The target, small ribosomal subunit protein bS6 from Erysipelotrichaceae: MNKYELMYIVNVNLDDAETAETIERMHAILTDNGATIDKVDEWGLREFAYEINFQKQGYYVVTTFTSGPEAVSEFRRLARINKRLVRHMIVRLDREN

The starting binder, a 124-residue nanobody: EVQLVESGGGLVQPGGSLRLSCAASGRGSIFGLMGWYRQAPGKGRELVAGILTPMDITGYADSVKGRFTISRDNAKNTLYLQMNSLRPEDTAVYYCAFSDGPKLSVSEKDFKYWGQGTLVTVSS

Predicted starting complex, target first:
Amino acid sequence: MNKYELMYIVNVNLDDAETAETIERMHAILTDNGATIDKVDEWGLREFAYEINFQKQGYYVVTTFTSGPEAVSEFRRLARINKRLVRHMIVRLDREN
Amino acid sequence: EVQLVESGGGLVQPGGSLRLSCAASGRGSIFGLMGWYRQAPGKGRELVAGILTPMDITGYADSVKGRFTISRDNAKNTLYLQMNSLRPEDTAVYYCAFSDGPKLSVSEKDFKYWGQGTLVTVSS
Repeated sequence: MNKYELMYIVNVNLDDAETAETIERMHAILTDNGATIDKVDEWGLREFAYEINFQKQGYYVVTTFTSGPEAVSEFRRLARINKRLVRHMIVRLDREN
Repeated sequence: EVQLVESGGGLVQPGGSLRLSCAASGRGSIFGLMGWYRQAPGKGRELVAGILTPMDITGYADSVKGRFTISRDNAKNTLYLQMNSLRPEDTAVYYCAFSDGPKLSVSEKDFKYWGQGTLVTVSS
């Protein structure tokens, strides 16, 4: 089991209900494949465009989870074909002392 | 605890260039906003550039857009600010800052970690 940090960006043209459904479905991919969700931080649509003009819009979600490789592989596979996701990135964390 | 150490400040003529560095150490989320603030004499601090890691999504204040470039070296855990076409109004103490949370604002209190600052002076 390894600890991971995931960021994904949900398309800005979804309404609130569609955004919430997308978030639930993406996290279900992880949990259905043996992951434990450790923390979810919804960064939202506008929190990074305040004083400086960031280059990419969307609804930003950061999720920390613990899993084997199957959850990571399945998440990547499904996220790549999901038209509601603009971008995603998973990075494995080193173990903290 | 995250520690931030800036370097690269100095005296430069108008139109010149400088590259600031911010060495980061310690433990923190790898997803977060790193940025450069500056404080000119008689003014408050202002955010001039930010980079959202690890996707490296960047943003710039209008006053520096096209002249400054924020970047990082992941292997060295170091943040850079390349400053070109410097003007006297760019004279300030430049601070590196990091926030690992979702709340981003103009307020310094939303950035948990700050460096000590490096002085940039642009004068003839």

The site covered the target's β-strands and an adjoining loop. The strands offered hydrophobic side chains such as Met7, Trp43, Met89 and Val91, bordered by acidic Glu5 and Asp41. The loop ran from Glu51 to Lys56, with Phe54 in its middle. The nanobody's CDR1 lay on the strands, CDR2 spanned strands and loop, and CDR3 reached Trp43 and Glu51. Residues are numbered sequentially along each chain, without an antibody numbering scheme.

All structures and outcomes here were computed, and none was tested in the lab. Each step mutated the working design, the best one so far, and was compared with it.

Step 1, Leu33Asp/Pro102Tyr, underperformed in silico. The binder's Leu33 had rested against the target's Phe54, and Pro102 against its Trp43. The variant could not be placed reliably, so its contacts were unknown. A carboxylate is a poor substitute for leucine beside an aromatic ring, though the bulky tyrosine could also have been responsible.

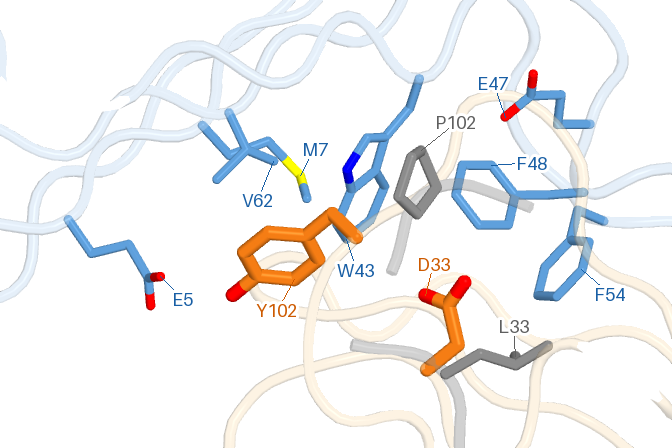
Leu33Asp/Pro102Tyr laid onto the earlier pose near the target's Trp43 and Phe54, with old side chains gray, new ones orange and target residues blue. In every panel, a dashed line is a polar contact in that particular model; the text follows the consensus of the predictions, so the two can differ.

Step 2, Phe31Ile/Gly32Val/Ile57Val, was a predicted loss, with no trustworthy binding geometry. In CDR1, Phe31 had nestled among the target's Glu5, Leu6, Met7, Trp43 and Val62, while Gly32 only grazed Trp43. In CDR2, Ile57 had met the target's Phe54, Lys56 and Tyr60. Shrinking both hydrophobic side chains may have left gaps.

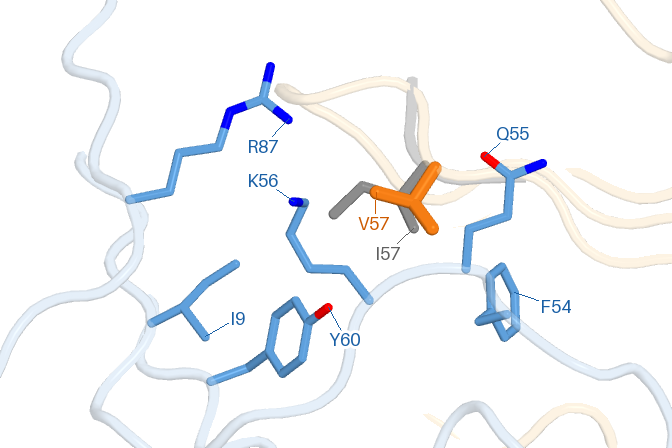
Ile57Val, laid onto the earlier pose, beside the target's Phe54, Lys56 and Tyr60.

Step 3, Leu52Ile, was predicted to bind better. This CDR2 residue kept its contacts with the target's Met7, Phe48 and Tyr60 and added Phe54, while the binder's Phe31 picked up the target's Met89. Isoleucine is the same size as leucine but branches closer to the backbone, a shape that apparently suited this aromatic cluster. The variant became the working design.

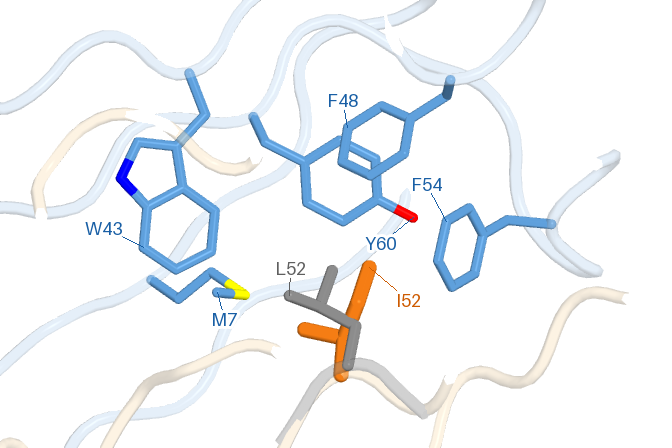
Leu52Ile among the target's Met7, Phe48, Phe54 and Tyr60.

Step 4, Arg27Lys/Ile30Met/Gly59Lys, was a much poorer predicted binder and settled into no dependable pose. The binder's Arg27 had made no lasting contact. Ile30 had leaned on the target's Val91 and hydrogen-bonded through its backbone to Glu5, and Gly59 had skimmed the target's Ile52, Asn53 and Phe54. Lysine might have crowded that loop, but the three effects could not be separated.

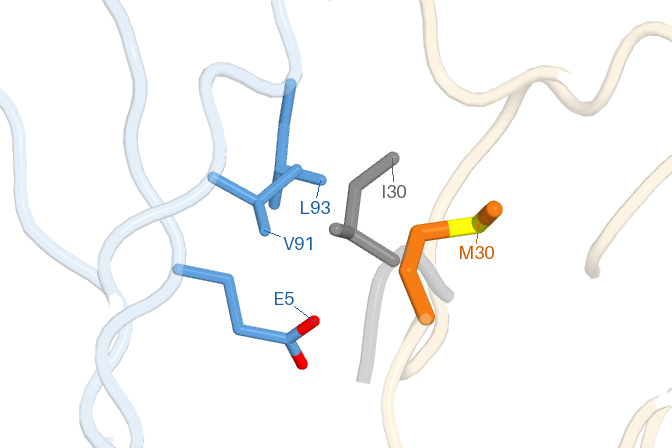
Ile30Met near the target's Glu5, Val91 and Leu93.

Step 5, Ser29Arg/Leu104Pro, outperformed the working design in silico and replaced it. In CDR1, Ser29 had hydrogen-bonded to the target's Glu5. Arginine formed salt bridges with both Glu5 and Asp41, although it also came near the target's positively charged Lys39. In CDR3, proline kept the leucine's contact with the target's Trp43 but gave up Phe48. The charge pairing was the more obvious explanation, though proline may have helped by stiffening its loop.

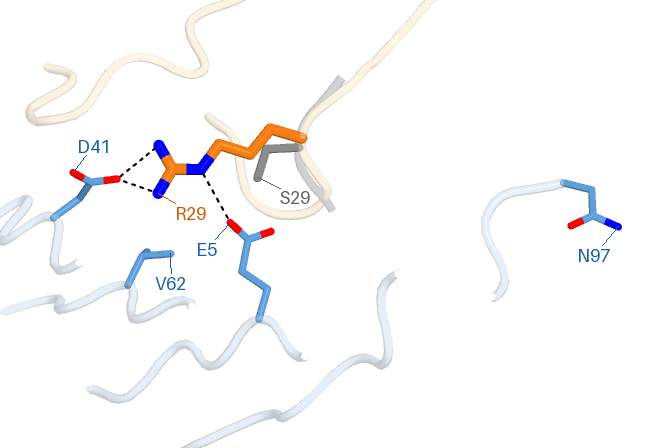
Ser29Arg beside the target's Glu5 and Asp41.

Step 6, Pro54Leu/Gly59Tyr, brought a large predicted loss. The binder's residue 54 traded the target's Met89 for Val91, and the new tyrosine only brushed its Phe48. The binder's Leu33 and Ile52 both lost the target's Phe54, and framework Leu47 lost the target's Ile52. The added bulk seemed to have pried the nanobody away from the target loop.

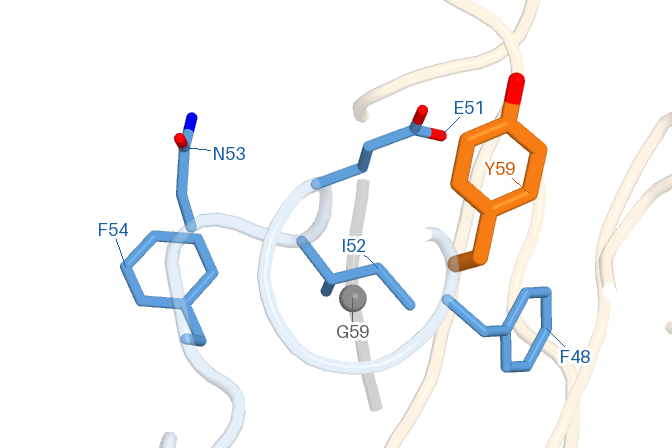
Gly59Tyr with the target's Phe48 and the loop from Glu51 to Phe54.

Step 7, Phe31Ile/Ile51Phe/Pro102Trp, was predicted to bind far worse. Isoleucine at 31 held the target's Glu5, Leu6 and Met7 but no longer reached Trp43, Val62, Met89 or Val91. Binder residue 51 remained marginal, while residue 102 moved from the target's Asp41 to Trp43, adding a backbone hydrogen bond. The binder's Arg29 also lost its salt bridge to Asp41, and Ile30 its bond to Glu5, suggesting that CDR1 as a whole had loosened.

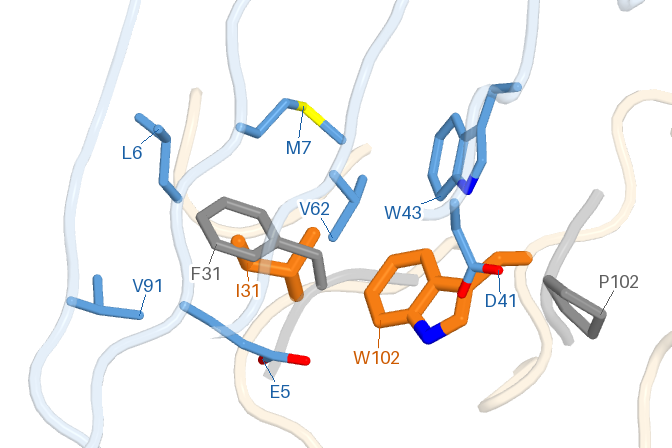
Phe31Ile and Pro102Trp with the target's Glu5, Met7, Asp41 and Trp43.

Step 8, Lys103Arg, left predicted binding about the same and was not kept. The CDR3 lysine had hovered near the target's Glu42, Trp43 and Glu47, and arginine made a salt bridge with Glu47. An exposed ion pair competes with water, which may explain why it added so little.

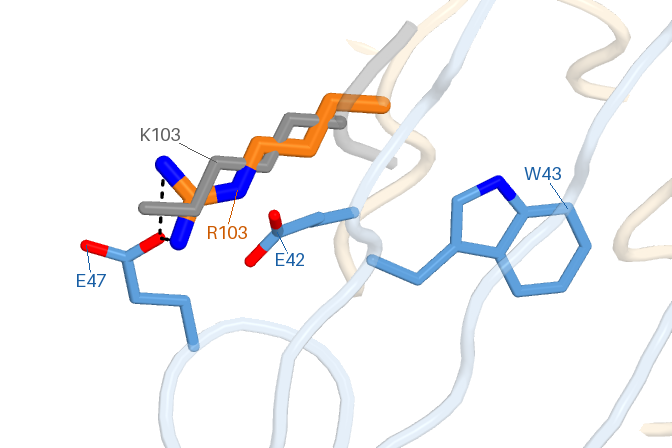
Lys103Arg near the target's Glu42, Trp43 and Glu47.

Step 9, Arg29His, was a poorer predicted binder. Histidine, shorter and mostly uncharged at neutral pH, made no steady contact where arginine had bridged the target's Glu5 and Asp41. This lone mutation showed that the arginine contributed to the prediction, probably through its reach and charge.

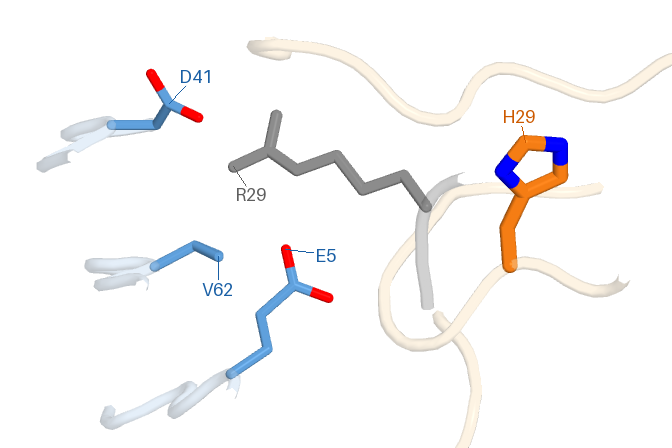
Arg29His facing the target's Glu5 and Asp41.

Step 10, Phe31Ile/Gly32Val/Lys103Arg, underperformed by a wide margin in silico, and its placement was too uncertain to read. Lys103Arg had been neutral alone, so suspicion fell on the CDR1 pair shared with step 2. Phe31Ile had now appeared in three predicted losses, consistent with a need for the broad ring across the target's strands, although it was never tested alone.

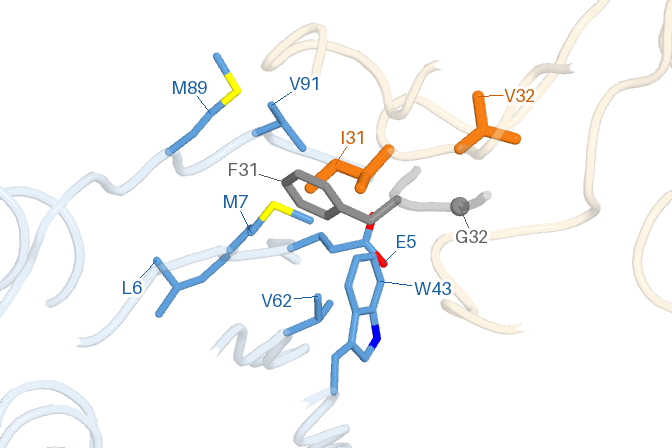
Phe31Ile and Gly32Val with the target's Met7, Trp43, Val62 and Met89.

Step 11, Gly59Asp, was predicted to bind worse. Aspartate pressed against the target's Ile52 and Phe54, which glycine had only skimmed. Meanwhile, backbone hydrogen bonds disappeared between the binder's Thr58 and the target's Gln55, and between the binder's Tyr60 and the target's Asn53. A side chain here probably kept the two backbones apart, which would also fit the lysine and tyrosine variants.

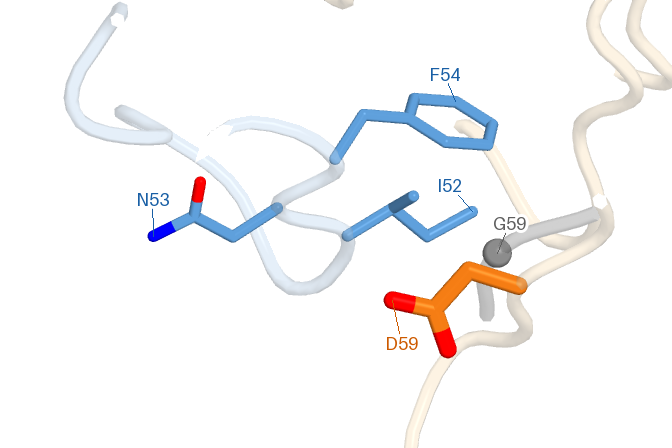
Gly59Asp against the target's Ile52, Asn53 and Phe54.

Step 12, Ile30Val/Pro102Ser/Pro104Ala, made no real difference in silico and was set aside. Valine preserved the backbone bond to the target's Glu5 and the packing on Val91 and Leu93. Both CDR3 replacements touched the target more lightly than the prolines had, but the binder's Gly101 gained a backbone hydrogen bond to the target's Trp43, perhaps compensating.

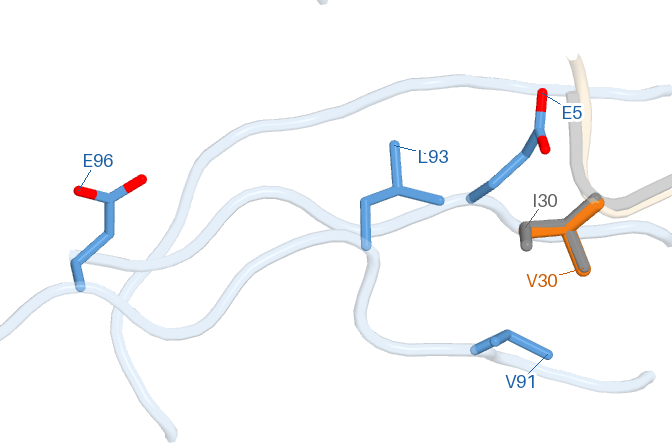
Ile30Val near the target's Glu5, Val91 and Leu93.

Step 13, Ile30Val alone, was also level with the working design in silico and was not adopted. Its contacts with the target's Glu5, Val91 and Leu93 were unchanged. The hydrogen bond came from the backbone, and the smaller branched side chain seemed enough for the packing.

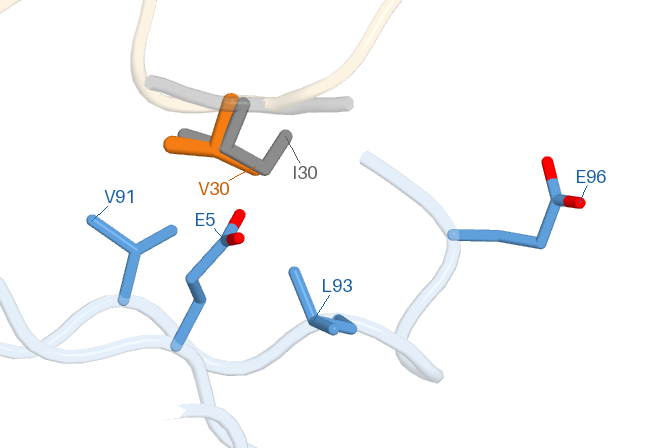
Ile30Val as a single mutation, with the target's Glu5, Val91 and Leu93.

Step 14, Ile52Leu/Pro102Asn/Val106His, produced a large predicted loss. The binder's restored Leu52 met the same target residues as isoleucine, so its contacts did not explain the drop, though step 3 had favored isoleucine. Asn102 left the target's Asp41 and scarcely reached Trp43, while residue 106 shifted from the target's Phe48 to Tyr50. As in step 7, CDR1 lost the Arg29 salt bridge to Asp41 and the Ile30 bond to Glu5.

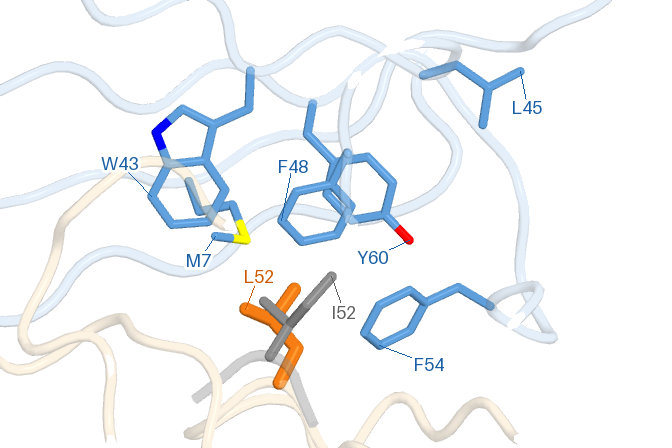
Ile52Leu among the target's Met7, Trp43, Phe48, Phe54 and Tyr60.

Step 15, Ile30Val/Pro54Gly/Val106Trp, was a predicted gain and became the working design. In CDR3, Val106 had touched the target's Phe48, whereas tryptophan lay against its Ile52 and Phe54. The binder's Gly54 largely let go of the target's Met89, neighboring Met55 gained its Ile9, and Leu33 switched from its Phe54 to Trp43. Val30 held the target's Glu5 and Val91 but not Leu93. Since Ile30Val had been neutral alone, the gain plausibly came from the large ring covering the loop, a more flexible CDR2, or both.

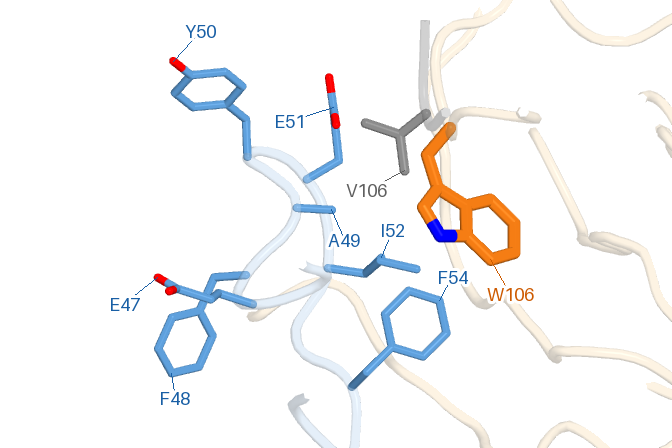
Val106Trp with the target's Phe48, Ile52 and Phe54.

Step 16, Met55Phe/Thr58Asn/Trp106Thr, underperformed in silico. The binder's Phe55 packed on the same target residues as methionine, from Met7 and Ile9 to Arg87, His88 and Met89, but lost the backbone hydrogen bond to Arg87. Asn58 kept only the backbone pairing with the target's Gln55, dropping threonine's additional bond. Thr106 still met the target's Ile52 and Phe54, and added Phe48 and a hydrogen bond to Glu51. Those additions may not have repaid the lost CDR2 bonds and the smaller hydrophobic surface.

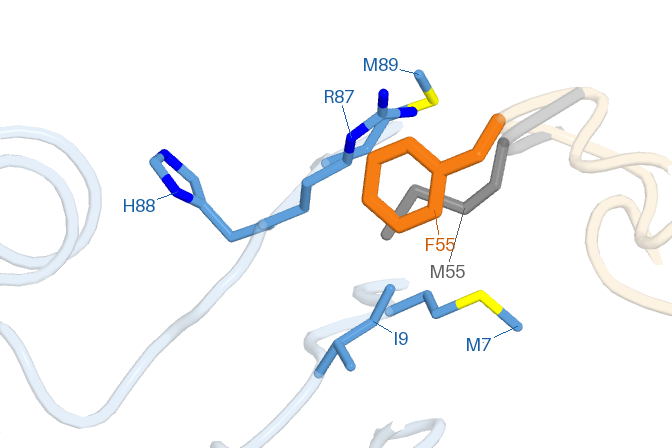
Met55Phe among the target's Met7, Ile9, Arg87, His88 and Met89.

Step 17, Gly32Ile/Pro102Ser/Lys103Arg, was predicted to bind about as well as the working design, which stayed in place. The binder's Ile32 only grazed the target's Trp43, as glycine had. Ser102 kept the target's Asp41 but lost a backbone bond to Trp43, and Arg103 drifted off Trp43 toward Glu42. The tolerance for isoleucine at 32 made Gly32Val a less likely culprit in steps 2 and 10.

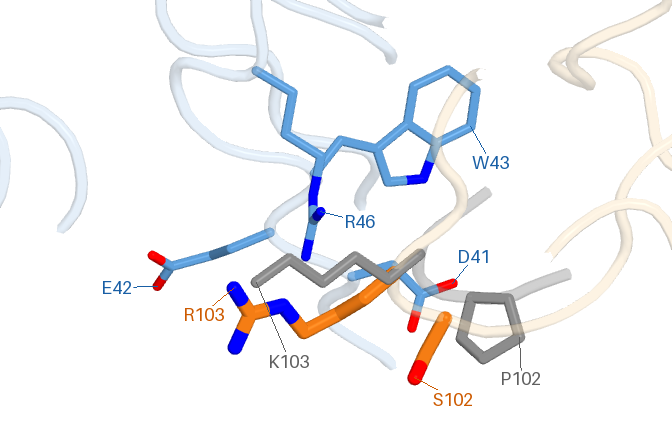
Pro102Ser and Lys103Arg near the target's Asp41, Glu42 and Trp43.

The best design came from step 15 and carried Ser29Arg/Ile30Val/Leu52Ile/Pro54Gly/Leu104Pro/Val106Trp. It was a far better predicted binder than the start, although confidence in its modelled interface was only moderate.

Its sequence: EVQLVESGGGLVQPGGSLRLSCAASGRGRVFGLMGWYRQAPGKGRELVAGIITGMDITGYADSVKGRFTISRDNAKNTLYLQMNSLRPEDTAVYYCAFSDGPKPSWSEKDFKYWGQGTLVTVSS

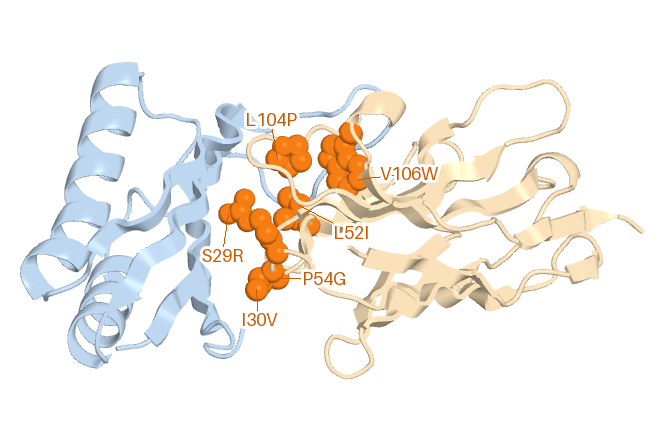
The final complex, with the target pale blue, the binder pale orange and side chains that differ from the start as orange spheres.

Against this target, the predictions favored hydrophobic coverage of both strands and loop, with a long positive side chain at the acidic edge. In CDR1, that meant Arg29 pairing with the target's Glu5 and Asp41, isoleucine or valine at 30 against its Val91, and Phe31 spread over its Met7, Val62 and Met89. In CDR2, isoleucine was preferred to leucine at 52, among the target's Met7 and its aromatic residues. The binder's Met55, Ile57 and Thr58 also carried the interface, and tryptophan at 106 suited the target's Ile52 and Phe54, though these were never varied alone.

The predictions also favored glycine at binder position 59, leaving room for the backbone on either side to pair with the target's Asn53 and Gln55. The clearest things to avoid were a side chain there, histidine at 29 and, less directly, losing the ring at 31. Binder positions 32 and 102 to 104 tolerated some changes, although tyrosine, tryptophan and asparagine at 102 appeared only in predicted losses. New contacts were not enough in themselves: a peripheral salt bridge brought no predicted gain, and extra packing that cost backbone hydrogen bonds brought a predicted loss.